The starting design is a 113-residue nanobody (VHH) directed at the protein component of ribonuclease P from an unclassified gammaproteobacterium. All structures and binding outcomes here come from computation rather than experiment.

Target: MSLRRAGPRDASACPSSGVPGRRKRFAKQSRLDHPLEFKRVFRSSHRSVDRLFVAVARVNDKEQARLGLAISKKWVKKAVVRNRLKRQIRESFRKHQTQLAGLDIVVMTNRAPGQPSNKQISESLQNHWLTLLKKCEQSSSQ

Starting design: QVQLQESGGGLVQAGGSLRLSCAASGNIDDLLYVGWYRQAPGKEREFVAAILASGITDYADSVKGRFTISRDNAKNTVYLQMNSLKPEDTAVYYCASLETDYWGQGTQVTVSS

Co-folded model of the target and the binder:
Amino acid sequence: MSLRRAGPRDASACPSSGVPGRRKRFAKQSRLDHPLEFKRVFRSSHRSVDRLFVAVARVNDKEQARLGLAISKKWVKKAVVRNRLKRQIRESFRKHQTQLAGLDIVVMTNRAPGQPSNKQISESLQNHWLTLLKKCEQSSSQ
Amino acid sequence: QVQLQESGGGLVQAGGSLRLSCAASGNIDDLLYVGWYRQAPGKEREFVAAILASGITDYADSVKGRFTISRDNAKNTVYLQMNSLKPEDTAVYYCASLETDYWGQGTQVTVSS
């Protein structure tokens, strides 16, 4: 399984809005980009598992959600499929990022995910985000 | 789908040792991560130790130097060697993978003073 993340997104990417003066670089700050950060997340017992994905979260000390991806070459052999999954995971994460604030999350493919539709992927990810939020809130005494 | 089963718990005096086993029903090489967790009554489940498919190990600070995790691929088993046990190590111990997470009944470790 590869832990190599995609390169940084273009810093010129803009949210569509009249946001005053400055584009936020939340894509860089929203990435888990070091093996130690993945290791800390993997320690967590806060997991959400279905046939398509494994999602693991830990509470971080930041004001933002961060995402790491671990899309298995063993279970997803074609690069085009892996890149499609990465894109869809990032899109779903971005849509929910405000709700996920304070969590470091790693999403992995599960074994033999088959060929899910875009709708199945989107619904799976939405359920994972909600489950992780619930688990991390319930376990936190902070 | 790979299933994991814990065994090896028991009652031991402080300063003693136990070895826990995490036996896999499938090929343990298919698992990126096998971890041991423990839960004492009234507390949250906490991380103890893990071994990655790469062989890299990770330990909670509270057990470093006392516990050793290892993998025996021929026996399809992950071991947790627990030395210099303390009453604070008393808990139900679970093993789990990231890929097919299911918390079994665990194995009870009780360390008496």
């Amino acid at each position: 399984m590869s832990l190599r993340r995609a390169g940084p997104r273009d810093a010129s990417a803009c949210p569509s809005s009249g946001v005053p003066g400055r584009r936020k670089r939340f894509a860089k700050q929203s990435r888990l980009d070091h093996p130690l950060e993945f290791k800390r997340v993997f320690r967590s017992s806060h997991r959400s598992v279905d046939r398509l994905f494994v999602a693991v979260a830990r509470v971080n000390d930041k004001e933002q959600a961060r995402l790491g991806l671990a899309i298995s070459k063993k279970w997803v052999k074609k690069a085009v499929v892996r890149n499609r999954l990465k894109r869809q995971i990032r899109e779903s994460f971005r849509k929910h990022q405000t709700q996920l604030a304070g969590l470091d999350i790693v999403v992995m493919t599960n074994r033999a995910p088959g060929q899910p539709s875009n709708k199945q992927i989107s619904e799976s990810l939405q359920n994972h985000w909600l489950t992780l939020l619930k688990k991390c809130e319930q376990s936190s005494s902070q | 789908q790979v299933q994991l089963q814990e065994s090896g718990g028991g009652l031991v005096q402080a300063g003693g040792s136990l070895r826990l086993s995490c036996a896999a029903s499938g090929n343990i090489d298919d698992l990126l991560y096998v971890g041991w967790y423990r839960q004492a009554p009234g507390k949250e489940r906490e991380f103890v130790a893990a071994i990655l498919a790469s062989g890299i190990t990770d330990y909670a600070d509270s057990v470093k130097g006392r516990f050793t995790i290892s993998r025996d691929n021929a026996k399809n088993t992950v071991y947790l060697q627990m030395n210099s046990l303390k009453p604070e190590d008393t808990a139900v111990y679970y093993c789990a993978s990231l890929e097919t997470d299911y918390w079994g009944q665990g194995t009870q470790v009780t360390v008496s003073s």

Numbering is sequential along each chain, without an antibody scheme. The binder's Tyr33 (CDR1), Leu98 (CDR3) and framework residues Tyr37 and Phe47 lie against Phe42 and Arg43 in a target helix. CDR3 also meets the target's strand residues Arg47 and Met108. The binder's Asp30 forms a salt bridge with target Lys74, and its Asp58 with target Lys39 and Arg43.

## Trial 1: Y33W and D101G

Binder Tyr33 contacts target Phe42 and hydrogen-bonds to its backbone, while Asp101 in CDR3 rests on target Arg47. The variant is predicted to perform far worse than the start. It has no reliable pose, so contacts cannot identify the cause.

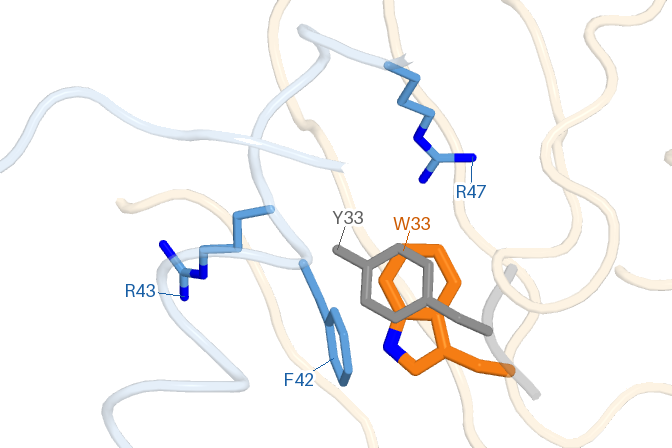
Y33W near target Phe42, Arg43 and Arg47, with the old side chain gray, the new one orange and target residues blue. Here and below, any dashes link polar atoms that lie close in one sampled model; only those that persist from model to model count as bonds in the text.

## Trial 2: L52F and E99D

Binder Leu52 in CDR2 makes no lasting contact, and Glu99 in CDR3 only grazes target Val49, Val54 and Asn110. The binder is now predicted to bind more readily, and this becomes the working design. Phe52 packs against target Lys39 and Phe42, and Asp99 pairs with target Arg111. Added nonpolar contact, the salt bridge or both may be responsible.

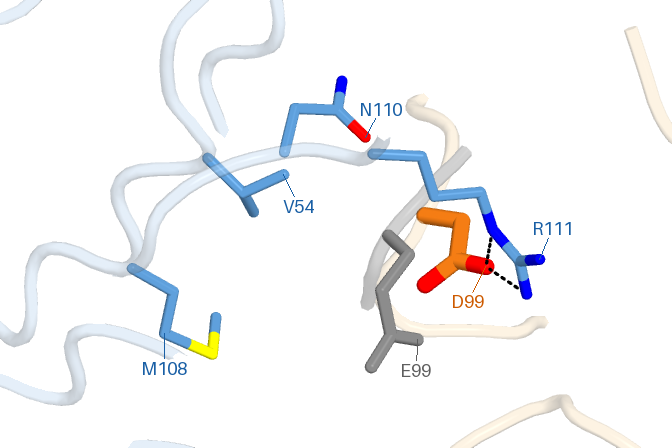
E99D near target Val54, Met108, Asn110 and Arg111.

## Trial 3: Y33L and S97N

Binder Tyr33 sits on target Phe42, and Ser97 in CDR3 hydrogen-bonds through its backbone to target Arg47. The replacements are predicted to give a poorer binder than the working design. Both contacts persist, but position 33 loses its hydrogen bond, and leucine may cover Phe42 less fully. Elsewhere, salt bridges to target Arg111 and Lys135 disappear while one to Lys39 forms.

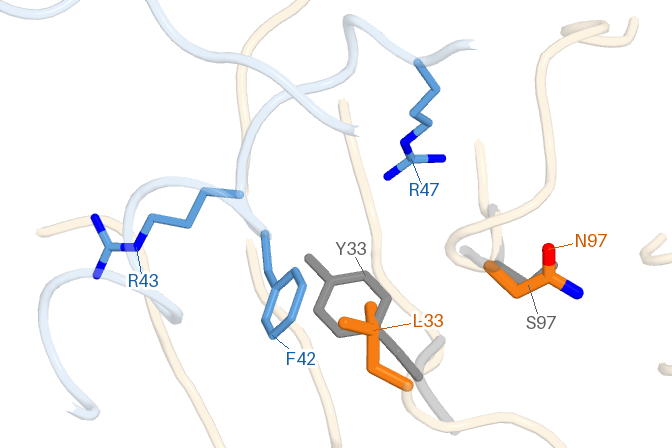
Y33L and S97N with target Phe42, Arg43 and Arg47.

## Trial 4: Y33T and F52L

Both original binder rings touch target Phe42, and Phe52 also reaches target Lys39. For predicted binding, the pair is very harmful. Neither smaller side chain holds a steady contact, which probably leaves Phe42 poorly covered.

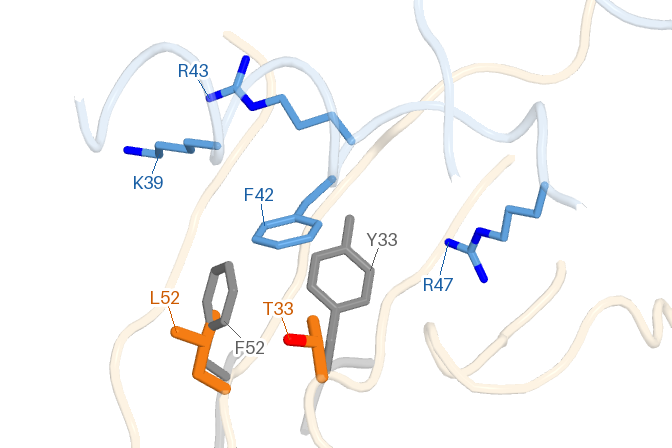
Y33T and F52L with target Lys39, Phe42, Arg43 and Arg47.

## Trial 5: F52S and S97I

Binder Phe52 lies against the target helix, and the Ser97 backbone bonds to target Arg47. The variant is expected to perform far worse than the working design. No dependable pose emerges. Serine is probably too small to replace the ring, though isoleucine may also contribute.

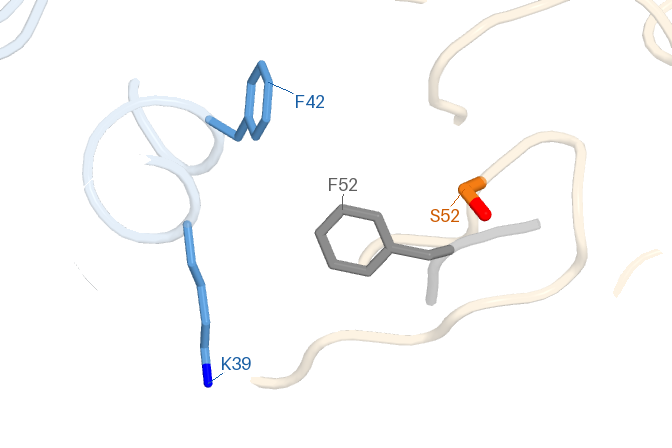
F52S beside target Lys39 and Phe42.

## Trial 6: L32I and S97I

Binder Leu32 in CDR1 brushes target Met1 and Met108, and Ser97 meets target Arg47. The binder is now predicted to bind much less readily. Ile32 skims target Trp75, Thr109 and Asn110, while Ile97 keeps the backbone bond. These contacts do not explain so large a decline.

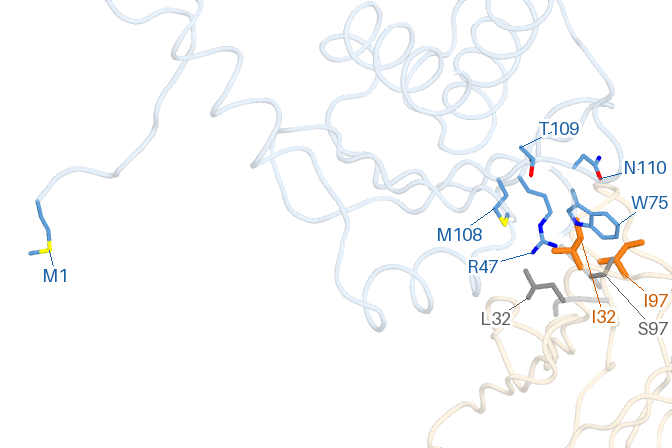
L32I and S97I with target Met1, Arg47, Trp75, Met108, Thr109 and Asn110.

## Trial 7: D99Q and T100W

In CDR3, Asp99 pairs with target Arg111, and Thr100 lightly touches target Arg47 and Val49. The replacements are predicted to leave a weaker binder. Gln99 makes only glancing contacts, and Trp100 packs against Arg111. Either a loosely seated glutamine or the bulky tryptophan could be unfavorable.

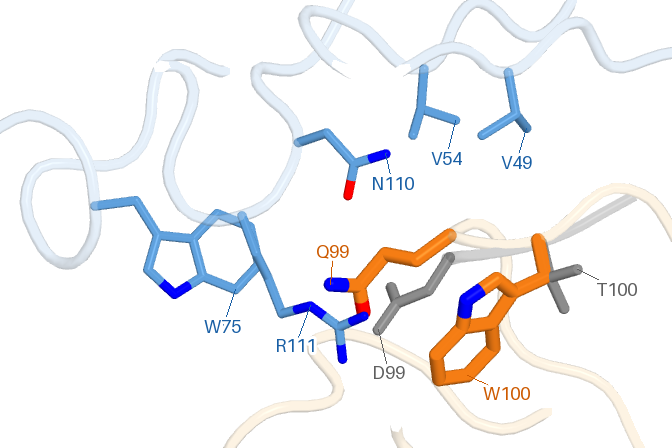
D99Q and T100W with target Val49, Val54, Trp75, Asn110 and Arg111.

## Trial 8: A96E and D101E

Binder Ala96, at the base of CDR3, grazes target Arg47. Asp101 rests on that arginine and, in the working design, pairs with target Lys135. The modelled effect on binding is strongly harmful. No credible pose results, so a basic neighborhood evidently does not guarantee that glutamate fits.

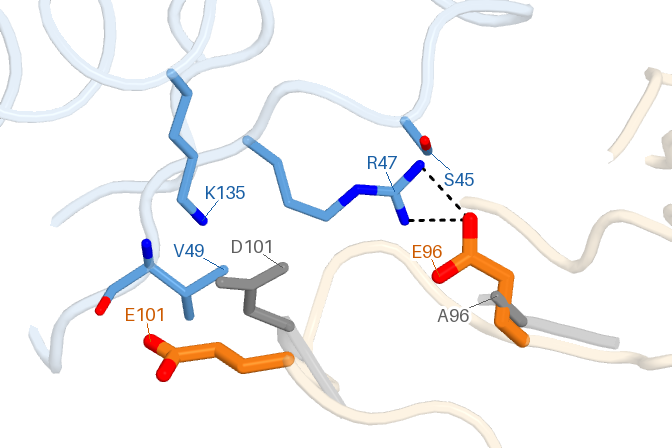
A96E and D101E with target Ser45, Arg47, Val49 and Lys135.

## Trial 9: Y33R and S97G

Binder Tyr33 contacts target Phe42, and Ser97 bonds to target Arg47. The variant is predicted to perform worse than the working design. Both positions retain their hydrogen bonds, but Arg33 gives up the packing and brings positive charge near Arg47, probably causing repulsion. Glycine may also loosen CDR3.

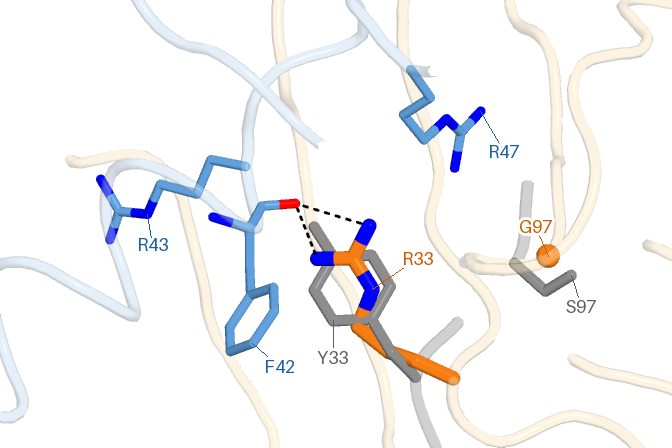
Y33R and S97G with target Phe42, Arg43 and Arg47.

## Trial 10: Y33F and F52L

The binder's Tyr33 and Phe52 share contact with target Phe42. With these replacements, predicted binding is much weaker. Phe33 still packs there, without the hydrogen bond, but Leu52 again falls out of contact. The recurrence suggests that position 52 needs its ring, although neither replacement is tested alone.

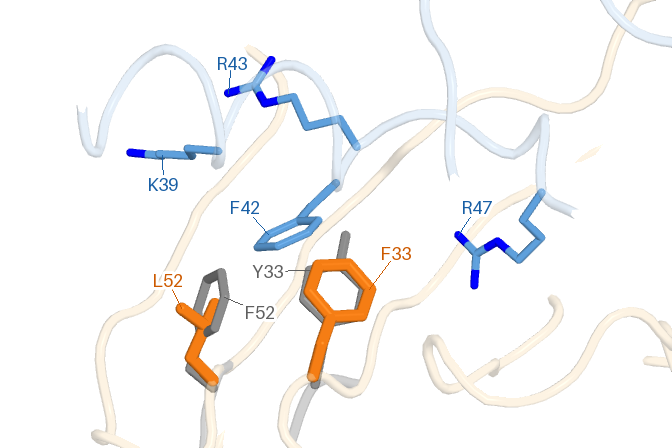
Y33F and F52L with target Lys39, Phe42, Arg43 and Arg47.

## Trial 11: F52Y and D101F

Binder Phe52 touches target Lys39 and Phe42, and Asp101 engages target Arg47 and Lys135. The pair is predicted to yield a poorer binder. Tyr52 preserves the ring's contacts, whereas Phe101 moves to target Val49 and Asn110. Bulk at position 101 may be the problem, though the added hydroxyl at 52 cannot be excluded.

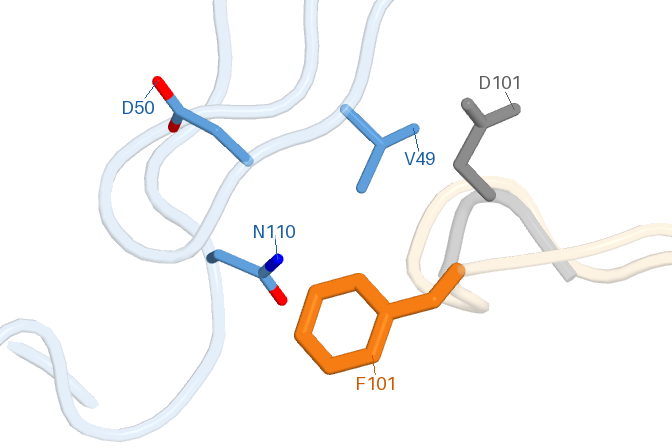
D101F near target Val49, Asp50 and Asn110, with the old binder laid onto the new pose.

## Trial 12: A96E and D99E

Binder Ala96 lies at the edge of target Arg47, and Asp99 pairs with target Arg111. For binding, the replacements are predicted to be very damaging. Again no reliable pose is found. Since Glu99 was tolerated in the start, suspicion falls on Glu96, which may crowd the base of CDR3.

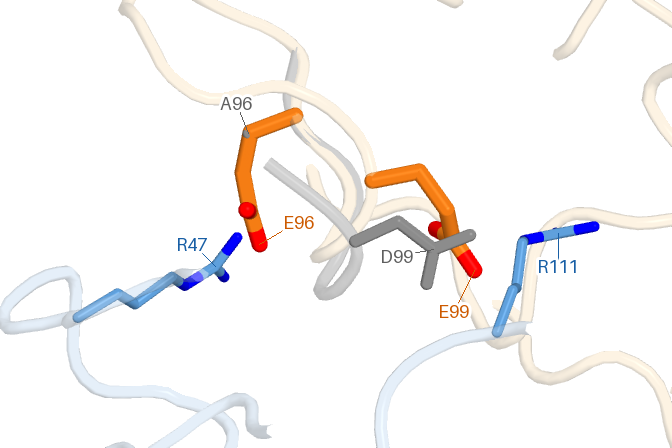
A96E and D99E near target Arg47 and Arg111, with the variant laid onto the earlier design's pose.

## Trial 13: I56D and D99H

Binder Ile56 in CDR2 just reaches target Lys39, while Asp99 bridges to target Arg111. The variant is predicted to outperform the working design and replaces it. Asp56 forms a salt bridge with Lys39, and His99 packs against target Val54. These contacts appear to outweigh the lost bridges from Asp99 to Arg111 and from binder Asp101 to target Lys135.

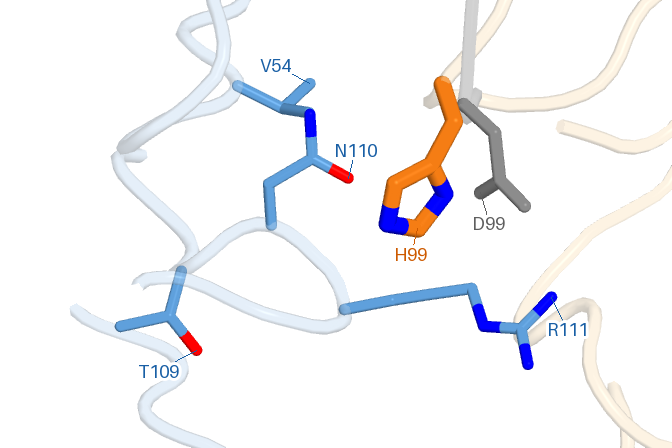
D99H with target Val54, Thr109, Asn110 and Arg111.

## Trial 14: Y33W and D101T

Binder Tyr33 still packs and bonds at target Phe42, while Asp101 now rests on target Val49. The binder is predicted to bind more readily, and both replacements carry forward. Trp33 keeps the packing without the hydrogen bond, perhaps compensating with its broader ring. Thr101 touches target Arg47 and Val49, and the binder's Thr100 backbone gains a bond to Arg47. The contrast with trial 1 suggests that tryptophan's effect depends on position 101 or the intervening replacements.

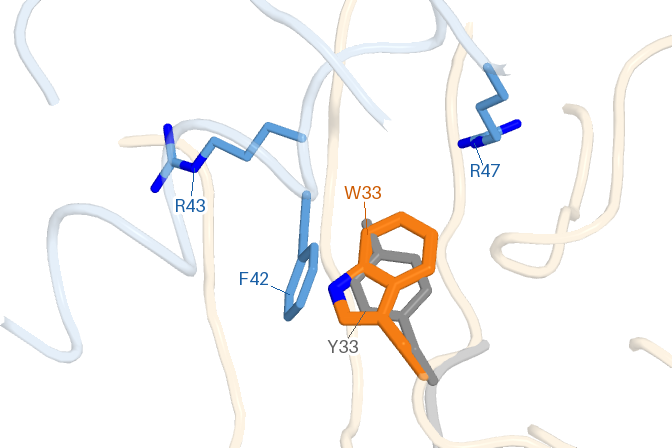
Y33W with target Phe42, Arg43 and Arg47.

## Trial 15: T57G and L98N

Binder Thr57 in CDR2 bonds through its backbone to target Lys39, and Leu98 sits against target Phe42 and Met108. The replacements are predicted to leave a far poorer binder. No trustworthy pose remains. Polar asparagine probably suits this nonpolar patch badly, and glycine may unsettle CDR2.

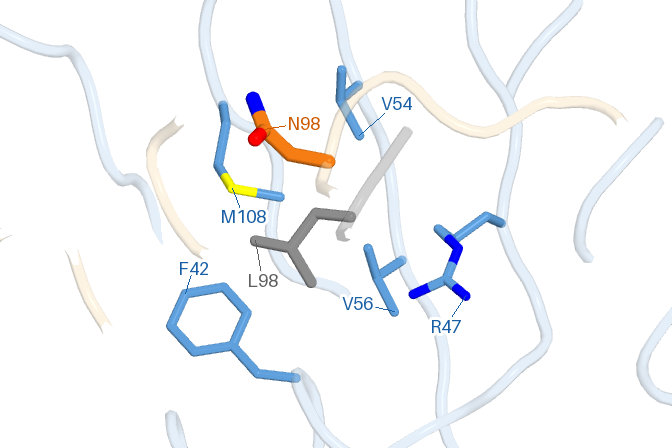
L98N with target Phe42, Arg47, Val54, Val56 and Met108.

## What the target favors

The best design, from trial 14, carries Y33W, L52F, I56D, E99H and D101T relative to the start. It has a confidently modelled interface and is predicted to bind far better.

Final design: QVQLQESGGGLVQAGGSLRLSCAASGNIDDLLWVGWYRQAPGKEREFVAAIFASGDTDYADSVKGRFTISRDNAKNTVYLQMNSLKPEDTAVYYCASLHTTYWGQGTQVTVSS

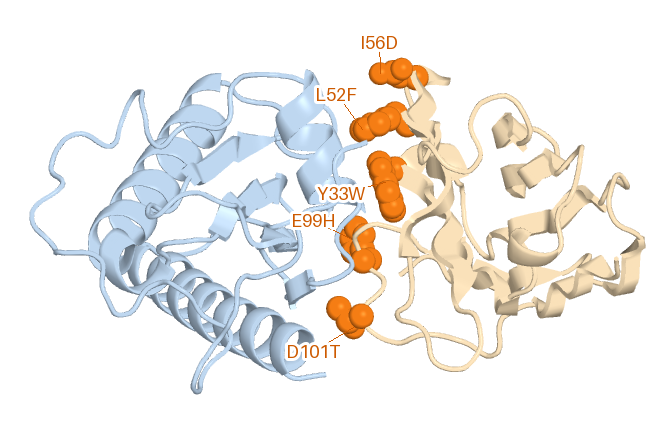
The final complex, with the target pale blue, the binder pale orange and side chains that differ from the start as orange spheres.

The predictions favor enclosing target Phe42 with large nonpolar side chains: Trp33 and Phe52, supported by Leu32 and Leu98. Acidic binder residues suit the surrounding charges, with Asp56 meeting target Lys39, Asp58 meeting Arg43, and Asp30 meeting Lys74 and Arg111. Framework Tyr37 and Phe47 cover target Arg43. In CDR3, backbone bonds from positions 97 and 100 hold target Arg47, while His99 and a compact Thr101 reach target Val54 and Val49.

Because replacements came in pairs, individual effects remain inferences. The predictions argue against small or positively charged side chains at binder position 33, losing the ring at 52, glutamate at 96, replacing Ser97 and a polar residue at 98.